Designing a minibinder against a DUF1330 protein

The target, a DUF1330 domain-containing protein from Pseudomonadota: MKIVHALKLSIGAALLASGVAASAQASSYTPGTVWTFTYVQIEPGQFENYLDFLDKEYKKSSDFGIKEGYIVSYHVFSVNNARANEPDLILAVESKDYLSNAQQLAIQKKYEAFMATDAHKSTAESGERKVMRKFVGGMELQELKLK

The starting binder, 94 residues long: SKVEEMLNELDELYERYEKMSFEEYARRVIEAVKEKGGLSEEKVSEVRDKLEKIAEKIVKYGLSLEEIKHELKRLLSYIRFRYFPEYHFFIKYA

A model of the two together, with the target as the first chain:
């Protein structure tokens, strides 16, 4: 609390005073696309079953997302040197920008209509896939394009 | 749900940012994640740290309104991804 309170007071005064005098530096990059990496560990004996799901359902919905414009690209990476608690697969989805909550909901509705499903079914299906894989983390990244 | 209400509120705060100071925005974000998001004090502190870093960037680099809003968009995505990944579509359909 003290650090945030002091920072708020200092920044408030600095922003008002430094609108003219702020030390501005030219950025060495421009923001690029945003990447969502989902880290998945495969349950024993389930690799081919999960890849079958990816080749059918995941590919179908991801290809739809490309057609609709909310996915720029998607990739399935096999992790060669996984340690304990590291993923077996990394699922990567590239989007044009960070997505708002409203954009996430709109995308979900398009997906549900295209896949002939609803929030209850799709959530249940995601949970049922735990027989094949478990989520073990992820990353959200933005590419930085050097100038 | 309360989490959905919090996420909608964060969207609203983002859309209306230019009508408030960064200090007021930060206060409301913290209040929303704490009260509606149910984040522990440790997780609230993590969000507060992110807000402080954005404030430091504003001062150090003299960010324009557009650049500030970009940082806020990144913050909202961080909150969803870090604390509420079940509300992130690209994770959910995997």
């Amino acid at each position: 609390m003290k650090i945030v309170h002091a920072l708020k007071l200092s920044i408030g005064a600095a922003l008002l005073a430094s609108g003219v005098a702020a030390s501005a530096q030219a950025s060495s990059y421009t923001p690029g696309t945003v990447w969502t990496f989902t880290y998945v560990q495969i349950e024993p004996g389930q690799f081919e079953n999960y890849l079958d799901f990816l080749d059918k359902e995941y590919k179908k919905s991801s290809d739809f997302g490309i057609k609709e414009g909310y996915i720029v690209s998607y990739h399935v990476f096999s992790v060669n040197n996984a340690r304990a608690n590291e993923p077996d697969l990394i699922l990567a989805v590239e989007s044009k920008d960070y997505l708002s909550n409203a954009q996430q909901l709109a995308i979900q509705k398009k997906y549900e209509a295209f896949m002939a499903t609803d929030a209850h079914k799709s959530t249940a299906e995601s949970g049922e896939r735990k027989v094949m894989r478990k989520f073990v983390g992820g990353m959200e990244l933005q590419e930085l394009k050097l100038k | 749900s309360k989490v959905e209400e919090m996420l909608n509120e964060l969207d609203e705060l983002y859309e209306r940012y230019e009508k408030m100071s960064f200090e007021e925005y930060a206060r409301r974000v913290i209040e929303a994640v704490k009260e509606k998001g149910g984040l522990s004090e440790e997780k609230v502190s993590e969000v507060r740290d992110k807000l402080e870093k954005i404030a430091e960037k504003i001062v150090k680099y003299g960010l324009s309104l557009e650049e500030i809003k970009h940082e806020l968009k990144r913050l909202l995505s961080y909150i969803r991804f870090r604390y509420f990944p079940e509300y992130h579509f690209f994770i959910k359909y995997a």

The binder's C-terminal tail initially lies between target strands bearing Thr36, Val93 and Phe135 and helices bearing Tyr58, Gln104 and Tyr111. Binder helix 4 rests against target Tyr98 and Glu140, while helix 1 meets target Asn101.

All structures and binding effects here are computed, not measured. Each mutant edits the working design, meaning the best binder so far.

1. Problem: What does F89L do in the tail? Solution: It is predicted to weaken binding. Leucine keeps the backbone hydrogen bond to target Gln104 but loses phenylalanine's contact with target Tyr111. Binder Tyr93 also leaves target Tyr58 and Ser62. The smaller side chain probably underfills a space suited to an aromatic ring.

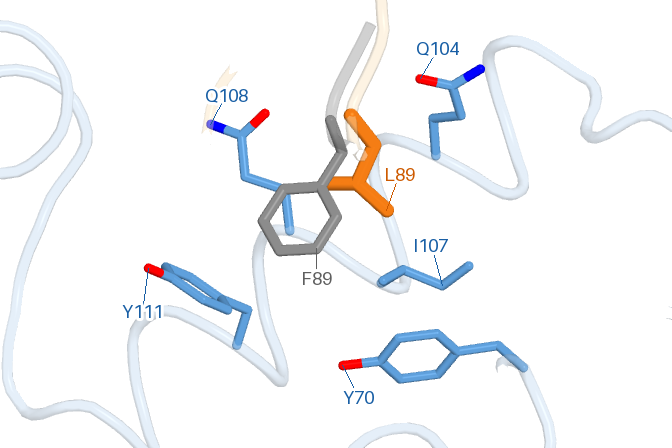
F89L, with the old side chain gray, the new one orange, and target residues including Gln104, Ile107 and Tyr111 blue. Each close-up shows one of several predicted models, with close polar atoms joined by dashes; the description keeps to bonds found in a majority of the models.

2. Problem: How does E52K/Y87V fare? Solution: Predicted binding is essentially unchanged, so the starting design stays. Reversing the charge at position 52 in helix 3 removes a contact with target Leu7. In the tail, valine only grazes target Gln104, as tyrosine does. Neither original side chain appears essential here.

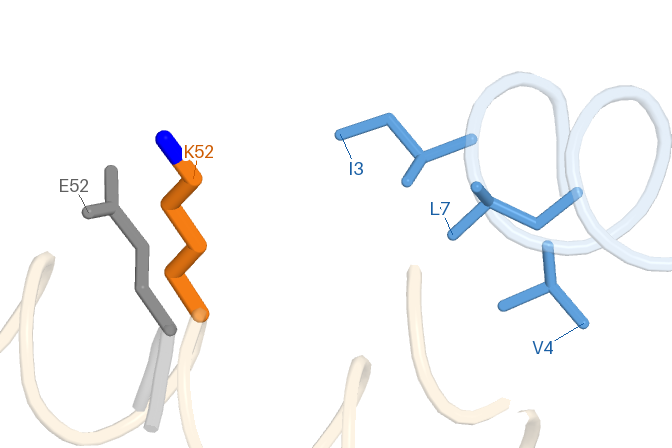
E52K near target Ile3, Val4 and Leu7.

3. Problem: What follows from L7D/R74F? Solution: The pair is predicted to weaken binding. In helix 1, aspartate replaces packing against target Asn101 with hydrogen bonds, while binder Asn8 loses its own bond there. In helix 4, phenylalanine hardly reaches target Tyr98, which arginine lies against. The binder shifts, and the new bonds may not repay the lost packing.

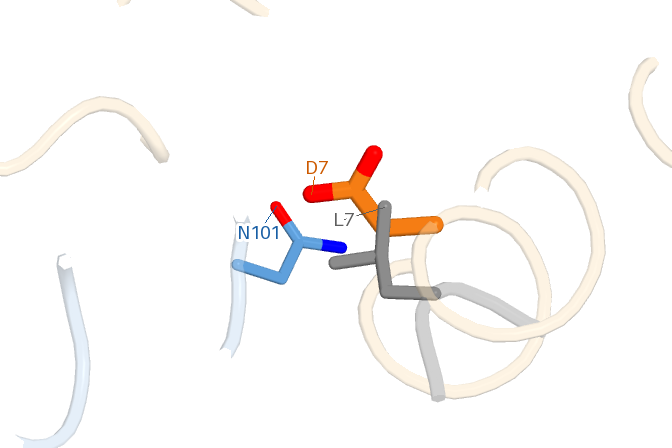
L7D beside target Asn101.

4. Problem: What is the effect of R27K/Y61K/F81L/A94L? Solution: Binding is predicted to weaken sharply. The terminal Leu94 gains packing against target Thr38, Tyr58 and Leu91, but Leu81 in helix 4 loses the ring's contacts with target Gly138 and Met139. Binder Lys61 gives up target Gln25, and Lys27 brings a like charge near target Lys8. Lost packing and repulsion could both contribute.

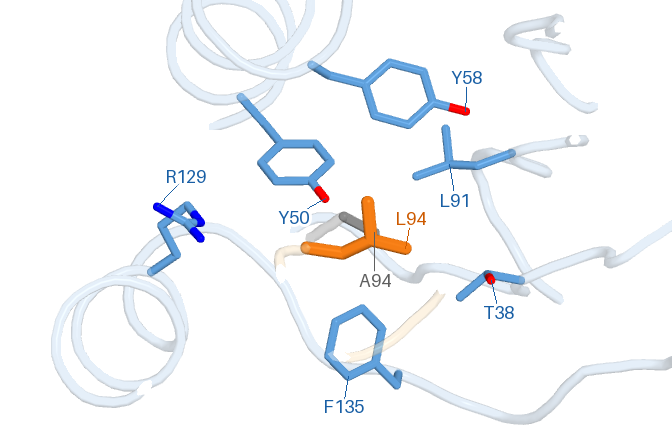
A94L among target Thr38, Tyr58, Leu91 and Phe135.

5. Problem: How does the binder respond to E56S/H88F/I91R/Y93F? Solution: These edits are predicted to weaken binding. Without its hydroxyl, tail residue 93 cannot hydrogen-bond to target Ser62, and it also leaves target Val93. The binder moves, with Phe88 gaining target Gln104 and Arg91 settling against target Phe135, while position 56 stays off the interface. The missing hydroxyl is one possible cause.

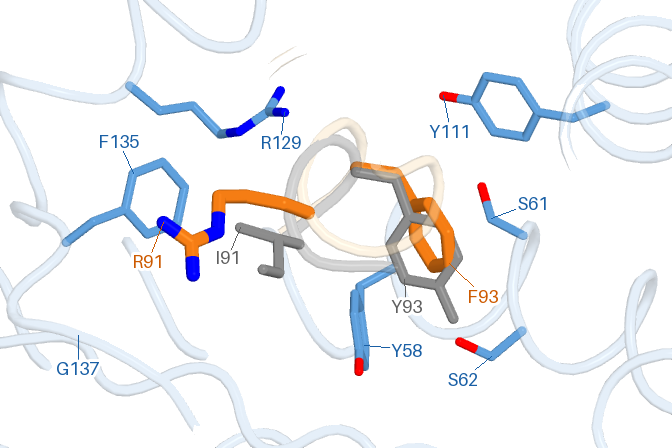
Y93F and I91R with target Tyr58, Ser62, Tyr111 and Phe135.

6. Problem: What about Y61S/S77N/I91R/Y93F? Solution: Predicted binding weakens greatly. The tail edits repeat their previous contact changes. In addition, Ser61 loses target Gln25, and Asn77 in helix 4 trades a hydrogen bond to target Glu140 for one to the backbone of target Leu99. Either change might deepen the penalty.

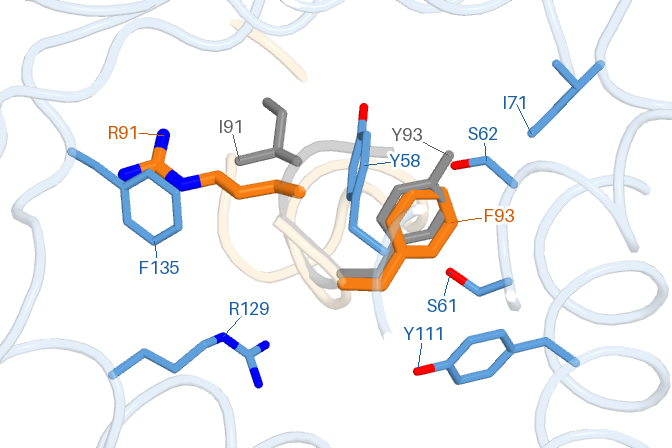
Y93F and I91R near target Tyr58, Ser61, Tyr111 and Phe135.

7. Problem: Does L7M/Y87A change anything? Solution: It is predicted to weaken binding. Met7 still rests on target Asn101, and Ala87 still skims target Gln104, so the direct contacts offer little explanation. Elsewhere, binder Arg80 and His88 switch partners.

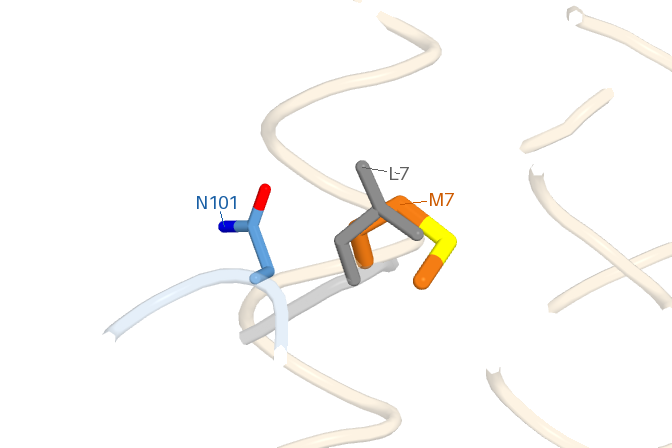
L7M next to target Asn101.

8. Problem: What comes of D11E/F89W? Solution: A steep weakening of binding is predicted. Glu11 in helix 1 preserves the hydrogen bonds to the backbone of target Asn101 and Ala102. Trp89 reaches target Ile71 but loses Gln108 and Tyr111. Its larger ring may fit poorly, although the two edits cannot be separated.

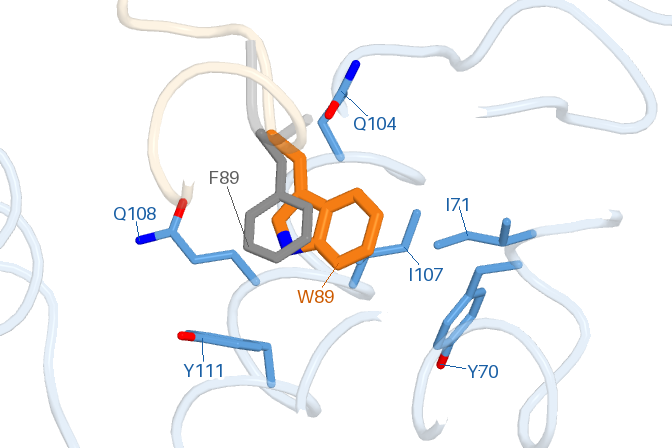
F89W among target Ile71, Ile107, Gln108 and Tyr111.

9. Problem: How does G62R/F90Y compare? Solution: Binding is predicted to weaken. Tyr90 keeps phenylalanine's packing and adds hydrogen bonds to target Ser95 and the backbone of target Tyr70, while Arg62 only brushes the target. The contacts do not explain the decline. Burying a hydroxyl or replacing a flexible loop glycine could carry a cost.

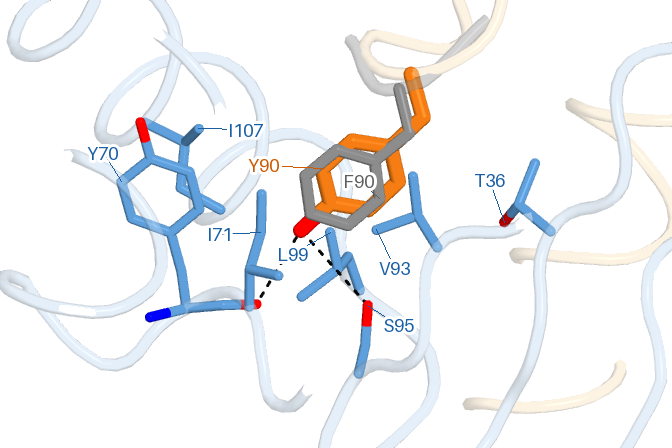
F90Y with target Thr36, Tyr70, Val93 and Ser95.

10. Problem: What does L76N do in helix 4? Solution: It is predicted to strengthen binding and joins the working design. Neither the nonpolar leucine nor the polar asparagine makes a lasting target contact. The benefit is presumably indirect, perhaps through how the helix sits.

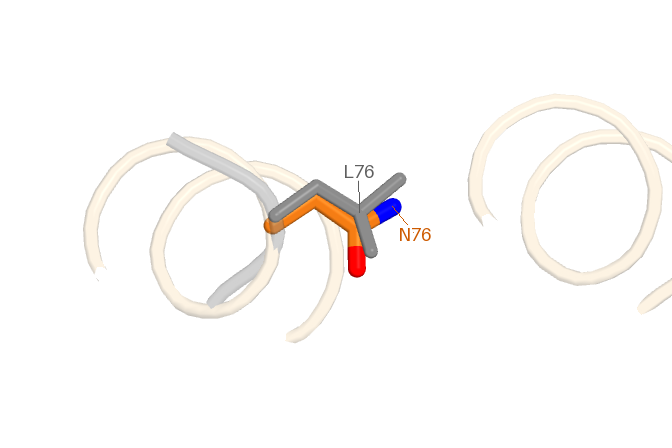
L76N, with no target residue close enough to draw.

11. Problem: What happens with N8T/D11L/E52V/E56H? Solution: This set is predicted to weaken binding severely. Thr8 loses the hydrogen bond to target Asn101, and the nonpolar Leu11 cannot reproduce aspartate's bonds to the target backbone. In helix 3, Val52 moves from target Lys8 to Ser10, and His56 meets target Ala14. Those contacts apparently cannot replace helix 1's polar attachment.

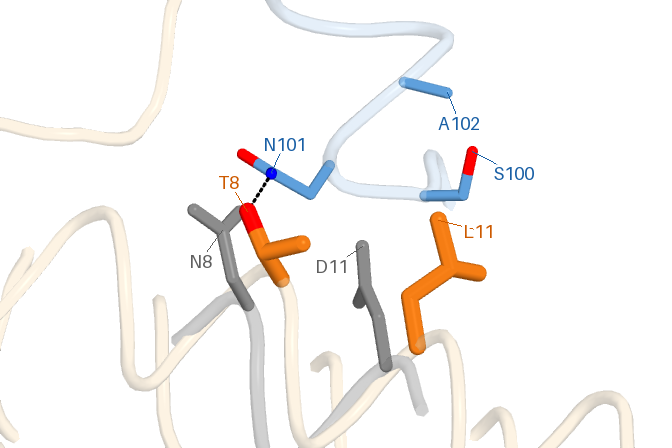
D11L and N8T beside target Ser100, Asn101 and Ala102.

12. Problem: Where does Y14M/F90P lead? Solution: Predicted binding strengthens, and both edits are kept. Pro90 retains target Thr36 and Val93 but gives up Tyr70, Ile71 and Leu99. The binder repositions, gaining hydrogen bonds to target Asn101 and Gln108. Proline may stiffen the tail in a useful shape, though Met14 in helix 1 could contribute without touching the target.

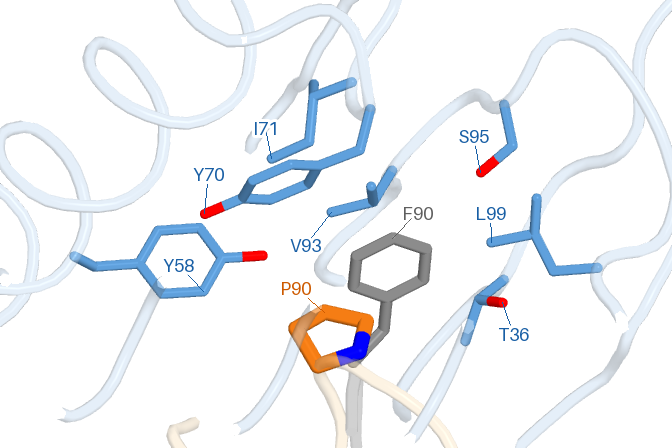
F90P among target Thr36, Tyr70, Ile71 and Val93.

13. Problem: How does R16K/K43E/R80L/H88Y fare? Solution: It is predicted to strengthen binding and becomes the working design. Tyr88 exchanges histidine's hydrogen bond to target Thr36 for one to Glu140, and its longer side chain packs against both and Gln104. Leu80 in helix 4 sheds arginine's hydrogen bonds but stays against target Gln104. As the binder shifts, Pro90 leaves target Thr36 and meets Tyr58. Positions 16 and 43 lie off the interface, making Tyr88 a plausible contributor.

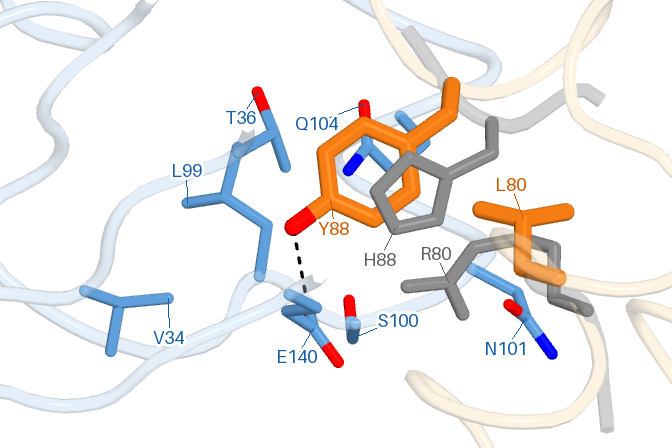
H88Y and R80L with target Thr36, Asn101, Gln104 and Glu140.

14. Problem: What results from L7S/L10S/Y61V/P90Y? Solution: Binding is predicted to weaken markedly. The small Ser7 loses target Leu105, while positions 10 and 61 have little contact before or after. Tyr90 hydrogen-bonds to target Thr36 but abandons Tyr58 and Ile71, and the binder moves. Losing proline's rigidity or helix 1's leucines could be responsible.

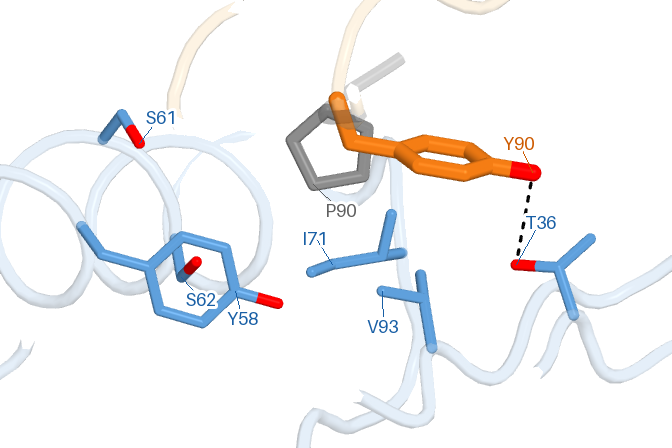
P90Y near target Thr36, Tyr58, Ile71 and Val93.

15. Problem: What does R74Y/Y93F do? Solution: The pair is predicted to weaken binding greatly. Tyr74 still leans on target Tyr98 but lacks arginine's hydrogen bond. Binder Tyr93 by now bonds to target Glu112 and packs against it, Ser61, Gln108 and Tyr111, whereas phenylalanine keeps only Tyr111. Both polar losses may matter.

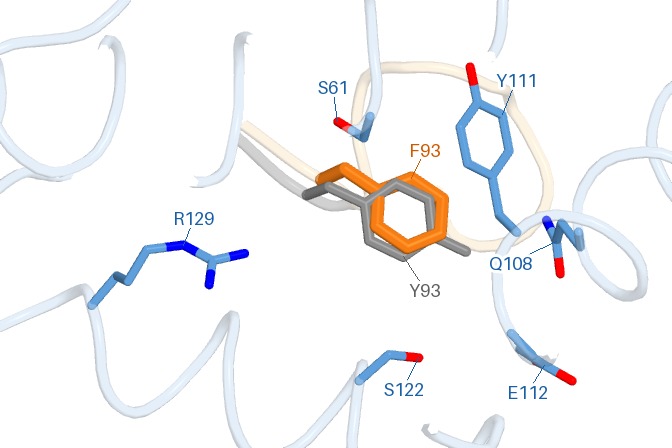
Y93F among target Ser61, Gln108, Tyr111 and Glu112.

16. Problem: What is the effect of Y88N? Solution: Predicted binding weakens, and Tyr88 stays. Asparagine loses the hydrogen bond to target Glu140 and scarcely reaches Thr36 or Gln104. Binder Lys92 also loses bonds to target Ser122 and Ser126. This single edit suggests that polarity cannot substitute for tyrosine's reach and ring.

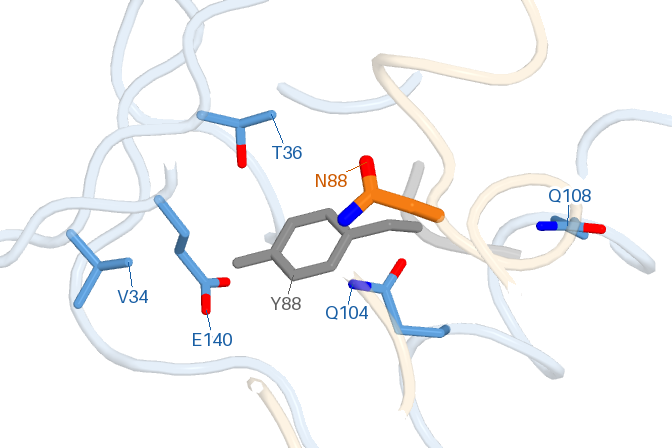
Y88N with target Thr36, Gln104 and Glu140.

The best design carries Y14M/R16K/K43E/L76N/R80L/H88Y/F90P and is predicted to bind far more strongly than the start.

Its sequence: SKVEEMLNELDELMEKYEKMSFEEYARRVIEAVKEKGGLSEEEVSEVRDKLEKIAEKIVKYGLSLEEIKHELKRLNSYILFRYFPEYYFPIKYA

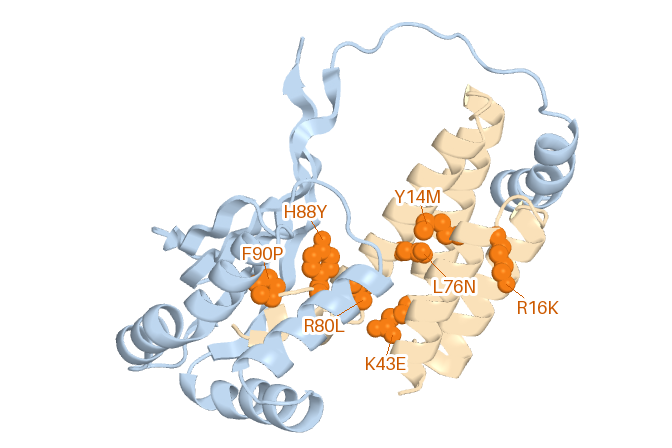
The whole final complex, with the target pale blue, the binder pale orange and side chains that differ from the start as orange spheres.

The predictions favor a binder whose tail combines closely fitted rings with well-placed hydroxyls. Phe89 lies against target Ile107 and Tyr111, Tyr88 reaches target Glu140, and Tyr93 bonds to target Glu112. Single edits support Phe89 and Tyr88, while the evidence for Tyr93 and the compact Pro90 comes from combined edits.

Beyond the tail, they favor a hydrogen-bond acceptor such as Asp11 facing the backbone of target Asn101 and Ala102, with the nonpolar Leu7 alongside. In helix 4, the favored design keeps Arg74 on target Tyr98, Ser77 bonded to target Glu140, and the Phe81 ring across the target strand. Asn76 is preferred to leucine despite having no lasting contact.

The predictions discourage leucine at binder position 89 and asparagine at 88. More tentatively, they discourage tryptophan at 89, tyrosine at 90, phenylalanine at 93 and leucine at 11 or 81. Extra hydrogen bonds alone are a poor guide, since several mutants gain them while predicted binding weakens.